# Interface swaps in a minibinder against a YCII-related protein

The target is a YCII-related domain-containing protein from Bacillota, and the sequence used here may be a single domain of it. The binding site is a mostly helical surface that mixes small nonpolar patches with charged side chains.

Target sequence: MLYVAFLPIVNQELNAQVRPAHLSYINDLYKQGKVVMAGPFTDKLGGLVIYKADSLEEARKLAEADPVVVEGARTLELREWSPLEFPLS

Starting minibinder, 88 residues: SLEAIAAEMQELTAAVHRVVAARLIRYLDLLESGSASPEEIERAKRRAERARGRFRRSRKILARLARSGGPGAEELLAEMRAVKAANP

The predicted pose of the binder on its target:
């Protein structure tokens, strides 16, 4: 299943310090098939990560281990997502 | 070179964080299981907290390099190598 993590920045200076580790973490998870896609919002106030996991609990563990969440540079909101399959009937 | 030192420090910081992620996930797994003893849970929590402290230290060392722009870079690399090596 897919899980959307919204990651608004609440401390810009701390986020800048942690960002290299954040990118490394997300890239490692992508190589493992646990992250489908990720990126910053164009307003530069946060970003989005889409996790692939077998449960919300598993996705939450992965998302909470993200360095930006661990250090408190961003908050985390996590929701299960069922994307539509196009074309629709 | 300064670029090579910065790249190694970023890799060391990422490696320190991989320990944080593993120990935090282990702690959360024990909480979820319902069968772990209070001693096991507390030990896992302390291990995760210590790893997080090391990551915070490595992050601050990397920030010091960025602020200095190069002077003292070899000393900062040595400090970060020591943080990485202090894995219990």
């Amino acid at each position: 299943m897919l899980y959307v993590a919204f990651l608004p920045i609440v401390n810009q200076e701390l986020n800048a310090q942690v960002r290299p580790a954040h990118l490394s973490y997300i890239n490692d998870l992508y190589k493992q098939g646990k992250v489908v896609m990720a990126g910053p919002f164009t307003d530069k106030l946060g970003g989005l990560v889409i996790y692939k996991a077998d449960s919300l609990e598993e996705a939450r563990k992965l998302a909470e281990a993200d360095p930006v969440v661990v250090e408190g540079a961003r908050t985390l909101e996590l929701r299960e997502w069922s994307p539509l399959e196009f074309p629709l009937s | 070179s300064l670029e090579a030192i910065a790249a190694e420090m970023q890799e060391l910081t990422a490696a320190v964080h991989r320990v944080v992620a593993a120990r935090l996930i282990r702690y959360l797994d024990l909480l979820e299981s319902g069968s772990a003893s209070p001693e096991e849970i507390e030990r896992a929590k302390r291990r995760a907290e210590r790893a997080r402290g090391r990551f915070r230290r490595s992050r601050k060392i990397l920030a010091r390099l960025a602020r200095s722009g190069g002077p003292g870079a070899e000393e900062l690399l040595a400090e970060m190598r020591a943080v990485k090596a202090a894995n219990p």

One stretch of the target contributes Q17, V18, P20, A21, S24, Y25 and D28 to the site. Another contributes E57, K61, L62, E64, A65, P67, V70 and E71, along with the loop residue D66. The binder meets them with two helices.

All structures and outcomes are computed rather than measured, with each effect judged by comparing predicted interfaces. Each step makes one or more swaps in the template, meaning the best design so far. Below, target residues are labelled as such, and all others belong to the binder.

## 1. A21L

The A21L variant is predicted to lose much of its affinity. In the template, A21 on helix 1 only grazes target Y25 and A65. With leucine there, the binder has no reliable placement, which suggests that the gap is too tight for a larger side chain. The template keeps alanine.

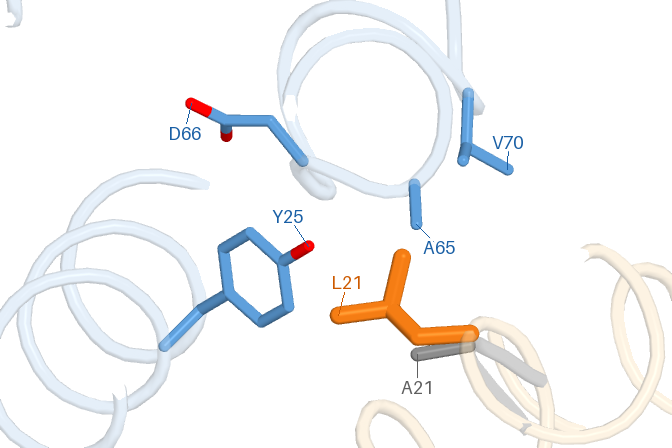
A21L laid onto the template's pose, with the old side chain in gray, the new one in orange, and target Y25, A65, D66 and V70 in blue. Only one of the repeated predictions is pictured each time, with dashes for its possible hydrogen bonds; the text counts only contacts that most of the models share.

## 2. A14E

Assessed for binding, the A14E variant is computed to be far weaker than the template. A14 on helix 1 lightly brushes target S24, and the glutamate variant yields no trustworthy complex. One possible cause is repulsion from target D28, a helical turn beyond that serine. The swap is dropped.

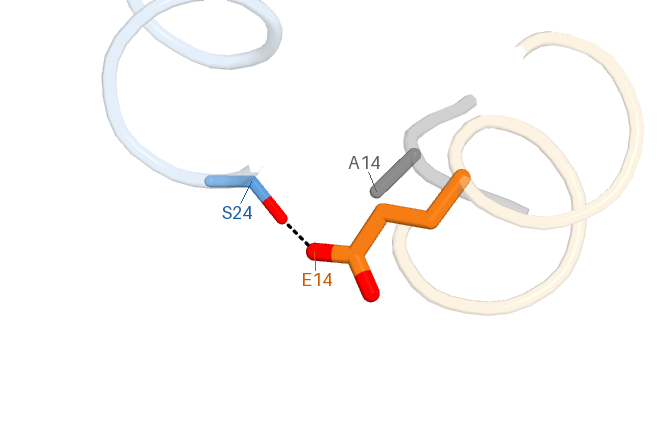
A14E beside target S24.

## 3. I25R

Introducing I25R sharply lowers predicted affinity. I25 on helix 1 rests against target K61 and A65, whereas the arginine variant cannot be placed with confidence. A long, positive side chain is probably a poor match for a lysine and a small nonpolar patch. I25 stays.

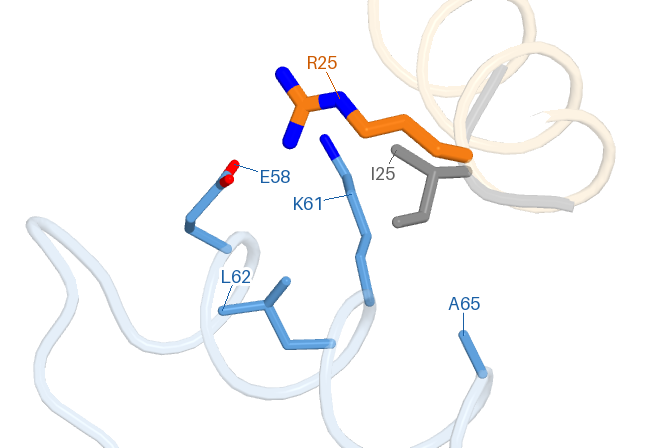
I25R laid onto the template's pose, with target E58, K61, L62 and A65.

## 4. A14N and K60D

For A14N with K60D, the computed call is far better. N14 packs against target S24, which alanine only brushed, while position 60 on helix 2 has no consistent target contact before or after. Elsewhere, A21 settles against target Y25, and R59 gains packing on target E71 while losing it on target L14.

A neutral amide plausibly suits the serine's hydroxyl, but the charge reversal at 60 could act indirectly, so neither swap can take the credit alone. Both enter the template.

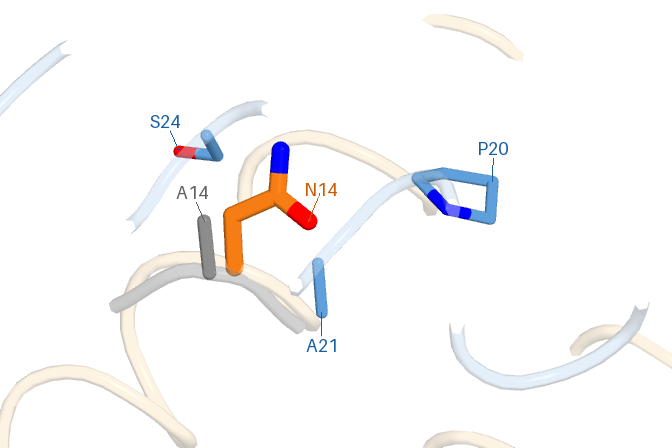
A14N with target P20, A21 and S24.

## 5. L24V and D29N

The variant carrying L24V and D29N seems, in the prediction, to bind about as strongly as the template. On helix 1, V24 keeps leucine's contact with target A65 and adds target V70. N29 still lies against target K61, with a hydrogen bond replacing the salt bridge.

Meanwhile, H17 loses its packing on target Y25, and R59 loses its hydrogen bond to target Q17 and its packing on target E71. Gains and losses may cancel. Neither swap is kept.

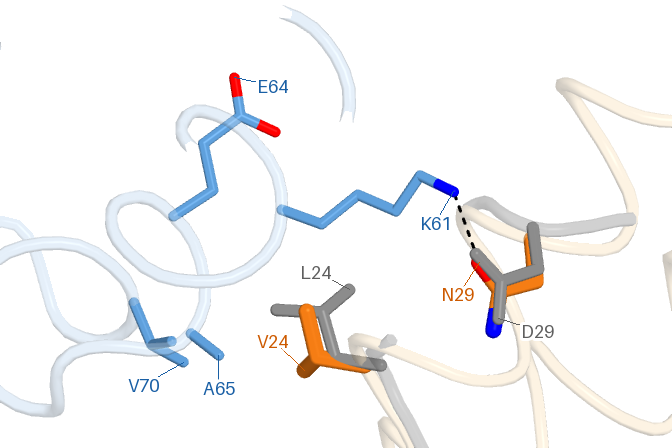
L24V and D29N with target K61, E64, A65 and V70.

## 6. A21H

Predicted binding after A21H is greatly reduced. A21 now sits against target Y25, and putting an imidazole ring there leaves no dependable bound arrangement. As with leucine, crowding is the likely cause. The template is unchanged.

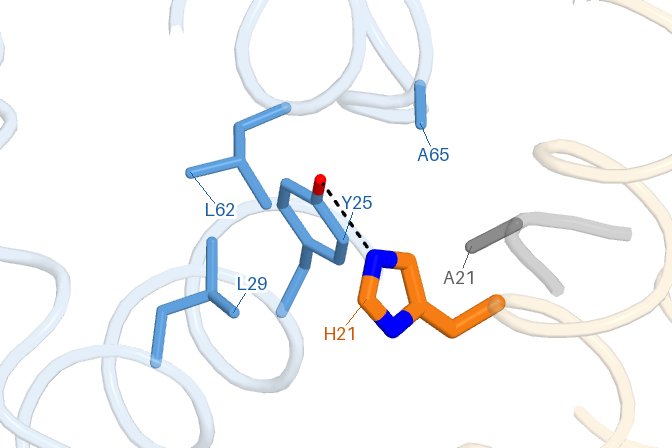
A21H with target Y25, L29, L62 and A65.

## 7. H17N

The H17N variant suffers a large loss of predicted affinity. H17 on helix 1 lies against target Y25 and P67 and hydrogen-bonds to the backbone of target A65. Asparagine touches target A21 and P67 but gives up the tyrosine contact and the hydrogen bond, and R59 stops packing on target E71. The shorter side chain probably cannot reach the target backbone, and it is not kept.

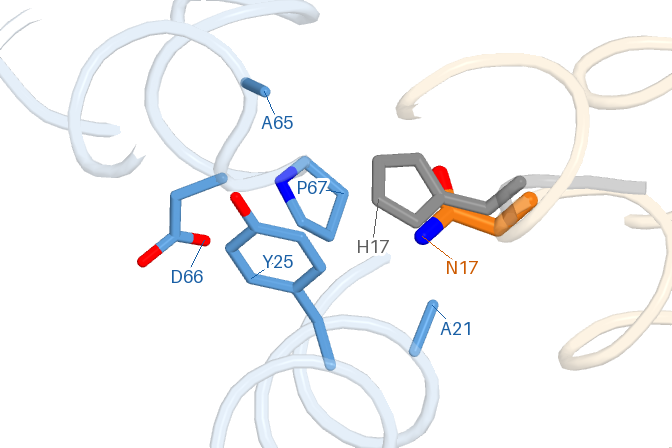
H17N with target A21, Y25, A65, D66 and P67.

## 8. D29W

With D29W, the binder is modelled to hold the target far less strongly than the template does. D29 packs against target K61 and forms a salt bridge with it, while the tryptophan variant has no credible pose. Neutral asparagine was tolerated here alongside L24V, so bulk is a likelier problem than the lost charge alone. D29 stays.

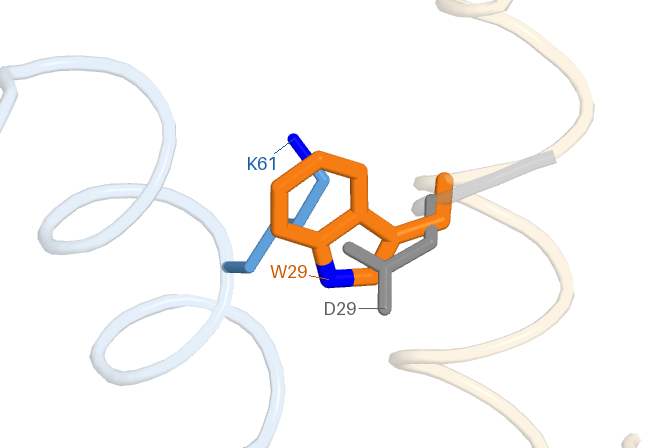
D29W beside target K61.

## 9. A21M

Introducing A21M steeply lowers computed affinity. The template's methyl group fits against target Y25, but the methionine variant cannot be docked reliably. Even a flexible, unbranched side chain appears too large for this space. Alanine remains.

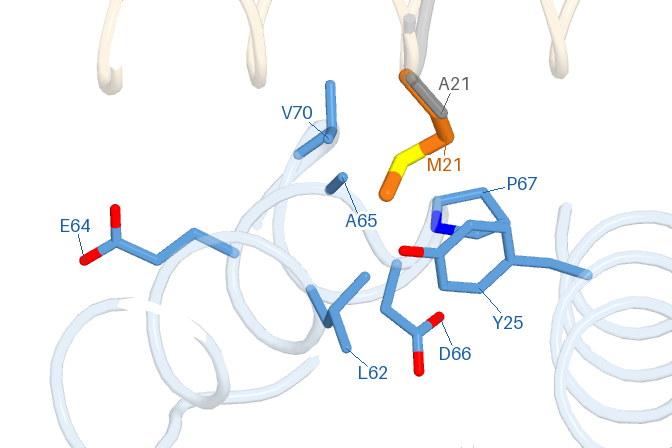
A21M laid onto the template's pose, with target Y25, L62, E64, A65, D66, P67 and V70.

## 10. A21K and R52K

The predicted call on A21K with R52K is far worse. In the template, R52 on helix 2 packs against target V70 and E71, hydrogen-bonding to the valine's backbone and forming a salt bridge with the glutamate. The variant gives no convincing complex to compare.

Lysine at 21 may crowd target Y25, and lysine at 52 keeps the charge but has fewer hydrogen-bond donors than arginine. The effects cannot be separated, and both swaps are dropped.

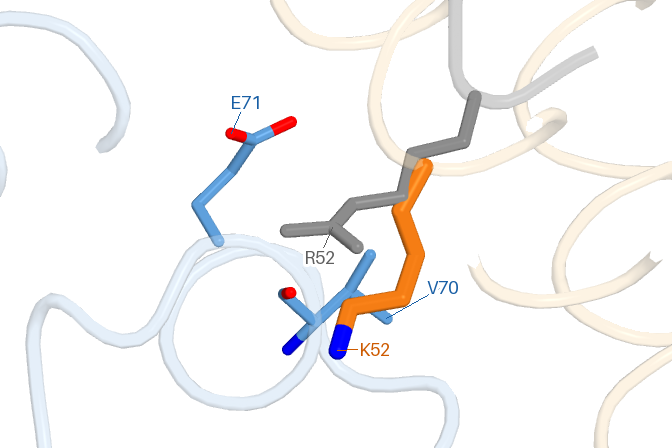
R52K with target V70 and E71.

## 11. Q10F and N14V

In the model, the variant with Q10F and N14V appears to bind far less strongly than the template. Both helix 1 positions keep their partners, target P20 for position 10 and target S24 for position 14. Elsewhere, A21 comes away from target Y25, R52 loses its salt bridge to target E71, and R59 trades target V18 for target L14. R56 gains packing on target E71.

Replacing two amides with hydrophobic groups may shift how the binder sits, though neither swap can be singled out. Neither is kept.

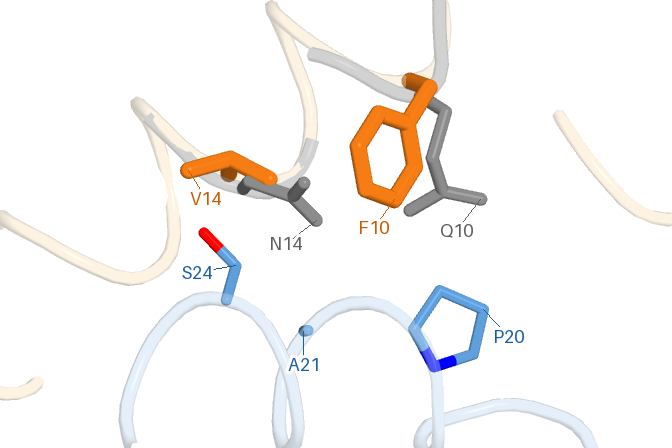
Q10F and N14V with target P20, A21 and S24.

## 12. I25V

Computed binding after I25V is much reduced. Isoleucine reaches both target K61 and A65, while valine, one carbon smaller, reaches only the lysine. This suggests that the nonpolar contact with target A65 matters a good deal. I25 stays.

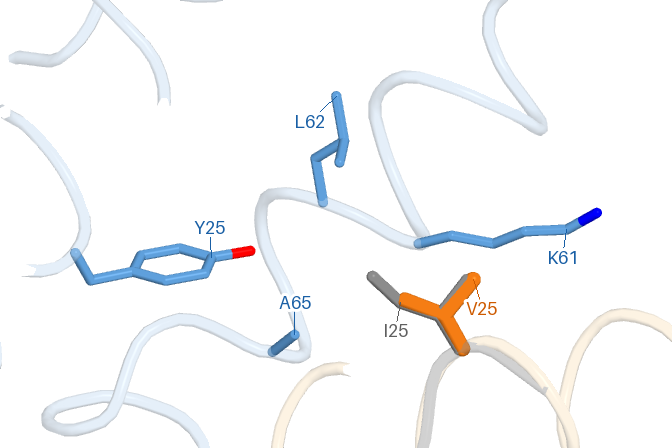
I25V with target Y25, K61, L62 and A65.

## 13. R59K

The R59K variant is expected to lose a great deal of affinity. R59 on helix 2 lies across target Q17, V18 and E71, with a hydrogen bond to the glutamine and a salt bridge to the glutamate. With lysine, the binder's placement becomes uncertain, so positive charge alone is apparently not enough here. The swap is dropped.

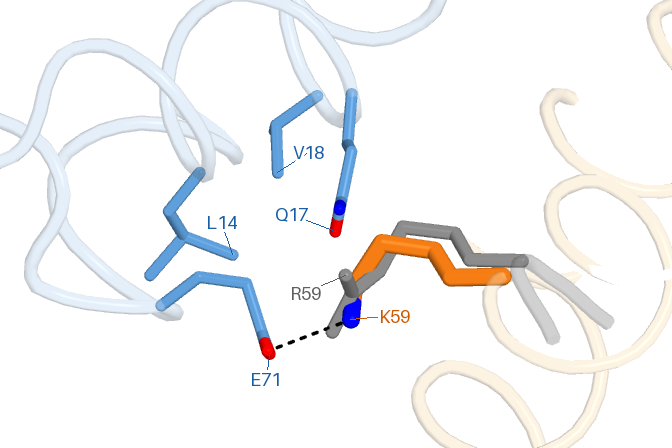
R59K with target L14, Q17, V18 and E71.

## 14. N14W and L28N

Assessed together, N14W and L28N give far weaker predicted binding than the template. N14 normally meets target S24, and L28 on helix 1 leans on target K61, but the variant finds no reliable pose. Tryptophan may be too bulky, asparagine may pack poorly on the lysine's hydrocarbon stem, or both. The template is unchanged.

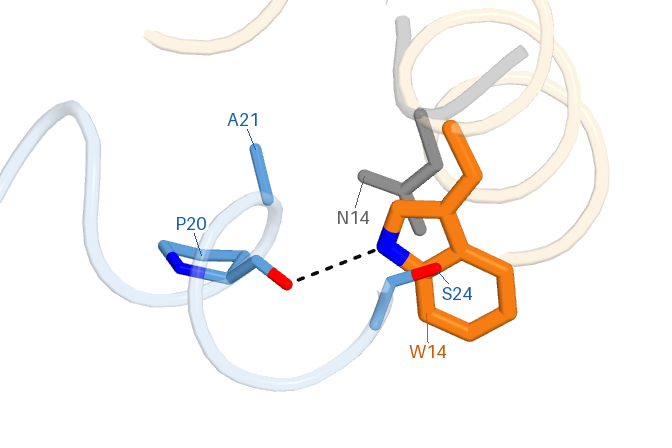
N14W with target P20, A21 and S24.

## 15. L28E

Introducing L28E greatly lowers modelled affinity. Glutamate could in principle pair with target K61, yet no well-defined complex emerges. Leucine's packing on the nonpolar part of that lysine may be worth more than another acid near D29 and E32. L28 stays.

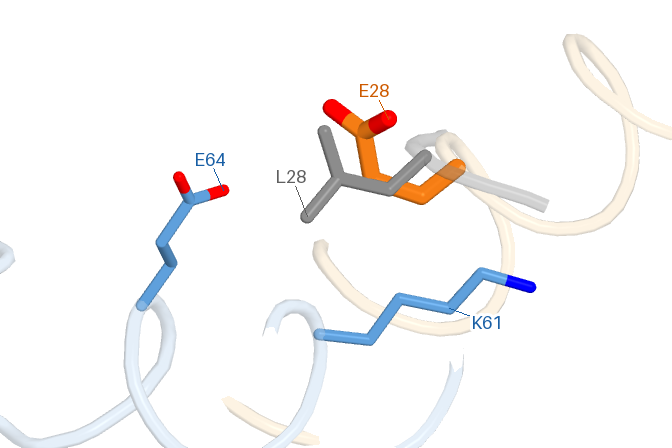
L28E with target K61 and E64.

## 16. E32D

For E32D, the computed call is no real difference. E32 on helix 1 packs against target E57 and K61 and forms a salt bridge with the lysine, at the price of sitting near the glutamate's like charge. Aspartate keeps only the salt bridge, and D29 also stops packing on target K61. Less repulsion may offset less packing. The template keeps E32.

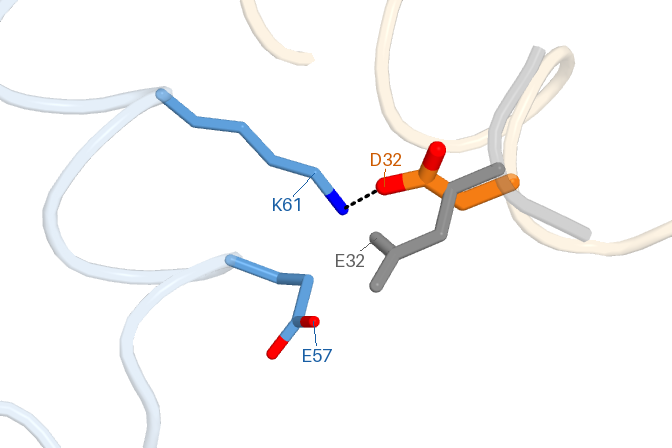
E32D with target E57 and K61.

## 17. Q10I

The prediction suggests that the Q10I variant binds far less strongly than the template. Q10 rests on target P20, and with isoleucine the binder cannot be positioned with any certainty. Together with step 11, this hints that a flexible polar side chain suits the spot better than a hydrophobic one, although the contacts do not show why. Q10 stays.

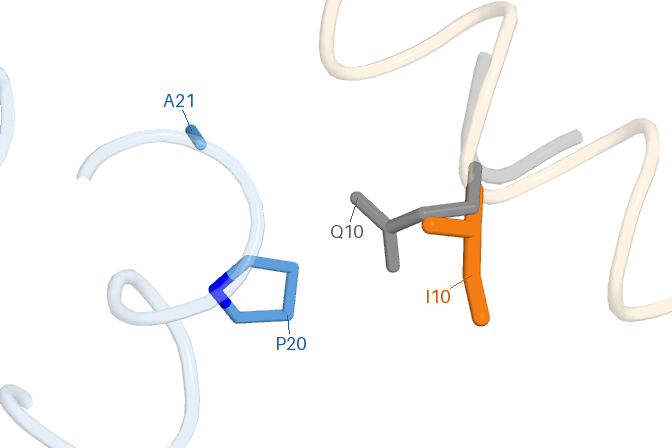
Q10I with target P20 and A21.

## 18. R59L

Predicted binding after R59L is improved. Leucine preserves the packing on target Q17, V18 and E71. The salt bridge disappears, and the hydrogen bond to target Q17 now comes from the binder's backbone.

Since lysine kept the charge and fared badly, shape and nonpolar packing probably count for more than charge here. R59L enters the template.

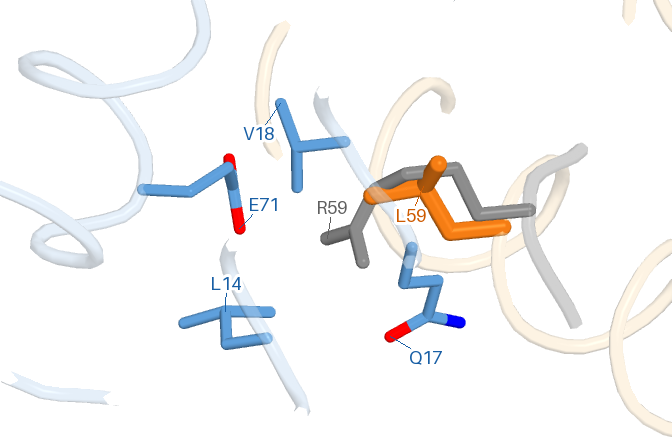
R59L with target L14, Q17, V18 and E71.

## 19. H17Y

The H17Y variant gains predicted affinity. Tyrosine keeps the hydrogen bond to the backbone of target A65 and the packing on target P67, though not the contact with target Y25. R18 gains a hydrogen bond to target S24, while I25 and D29 stop packing on target K61, and F55 leaves target P67.

A ring that can both cover the proline and reach the backbone may be what histidine and tyrosine offer over asparagine. The mixed contact changes do not fully explain tyrosine's advantage. H17Y enters the template.

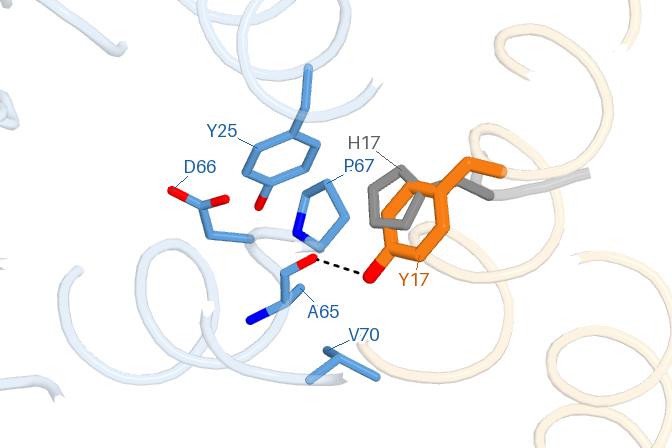
H17Y with target Y25, A65, D66, P67 and V70.

## The resulting design

The best design in the series carries A14N, H17Y, R59L and K60D. It is predicted to bind far better than the start, and its interface is modelled with confidence.

Final sequence: SLEAIAAEMQELTNAVYRVVAARLIRYLDLLESGSASPEEIERAKRRAERARGRFRRSLDILARLARSGGPGAEELLAEMRAVKAANP

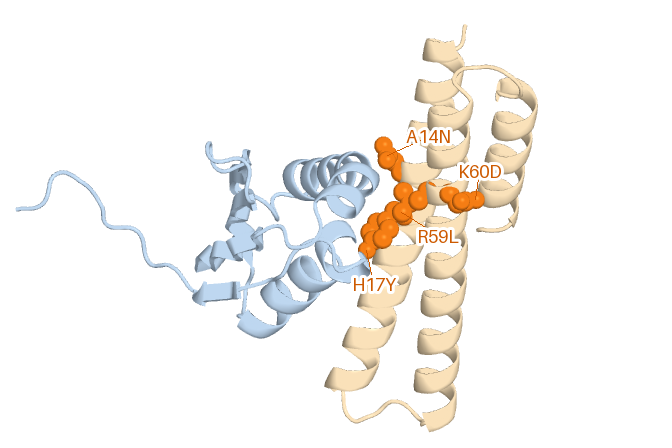
The final complex, with the target in pale blue, the binder in pale orange, and side chains that differ from the start as orange spheres.

## What this target wants from a binder

On helix 1, the predictions favor a close fit around target Y25, A65 and P67: a hydrogen-bonding aromatic ring at 17, alanine at 21, and isoleucine at 25. They also favor neutral amides at 10 and 14, facing target P20 and S24, though the support for N14 comes from paired swaps. Target K61 is best met by leucine at 28 and modest acidic or polar side chains at 29 and 32. Positions 24, 29 and 32 appear to tolerate conservative changes.

On helix 2, the predictions favor leucine over arginine or lysine at 59, next to target Q17. F55 covers target A21 and E71, and R52 forms a salt bridge with target E71, as R18 on helix 1 does with target D28. These three binder residues persist in the modelled interface, but none is tested alone.

The predictions argue against enlarging position 21, shortening 17 or 25, placing a charge at 14, 25 or 28, making 10 hydrophobic, or putting a bulky ring at 29. A charged target residue does not always call for the opposite charge, since leucine is preferred both at 28, beside target K61, and at 59, near target E71.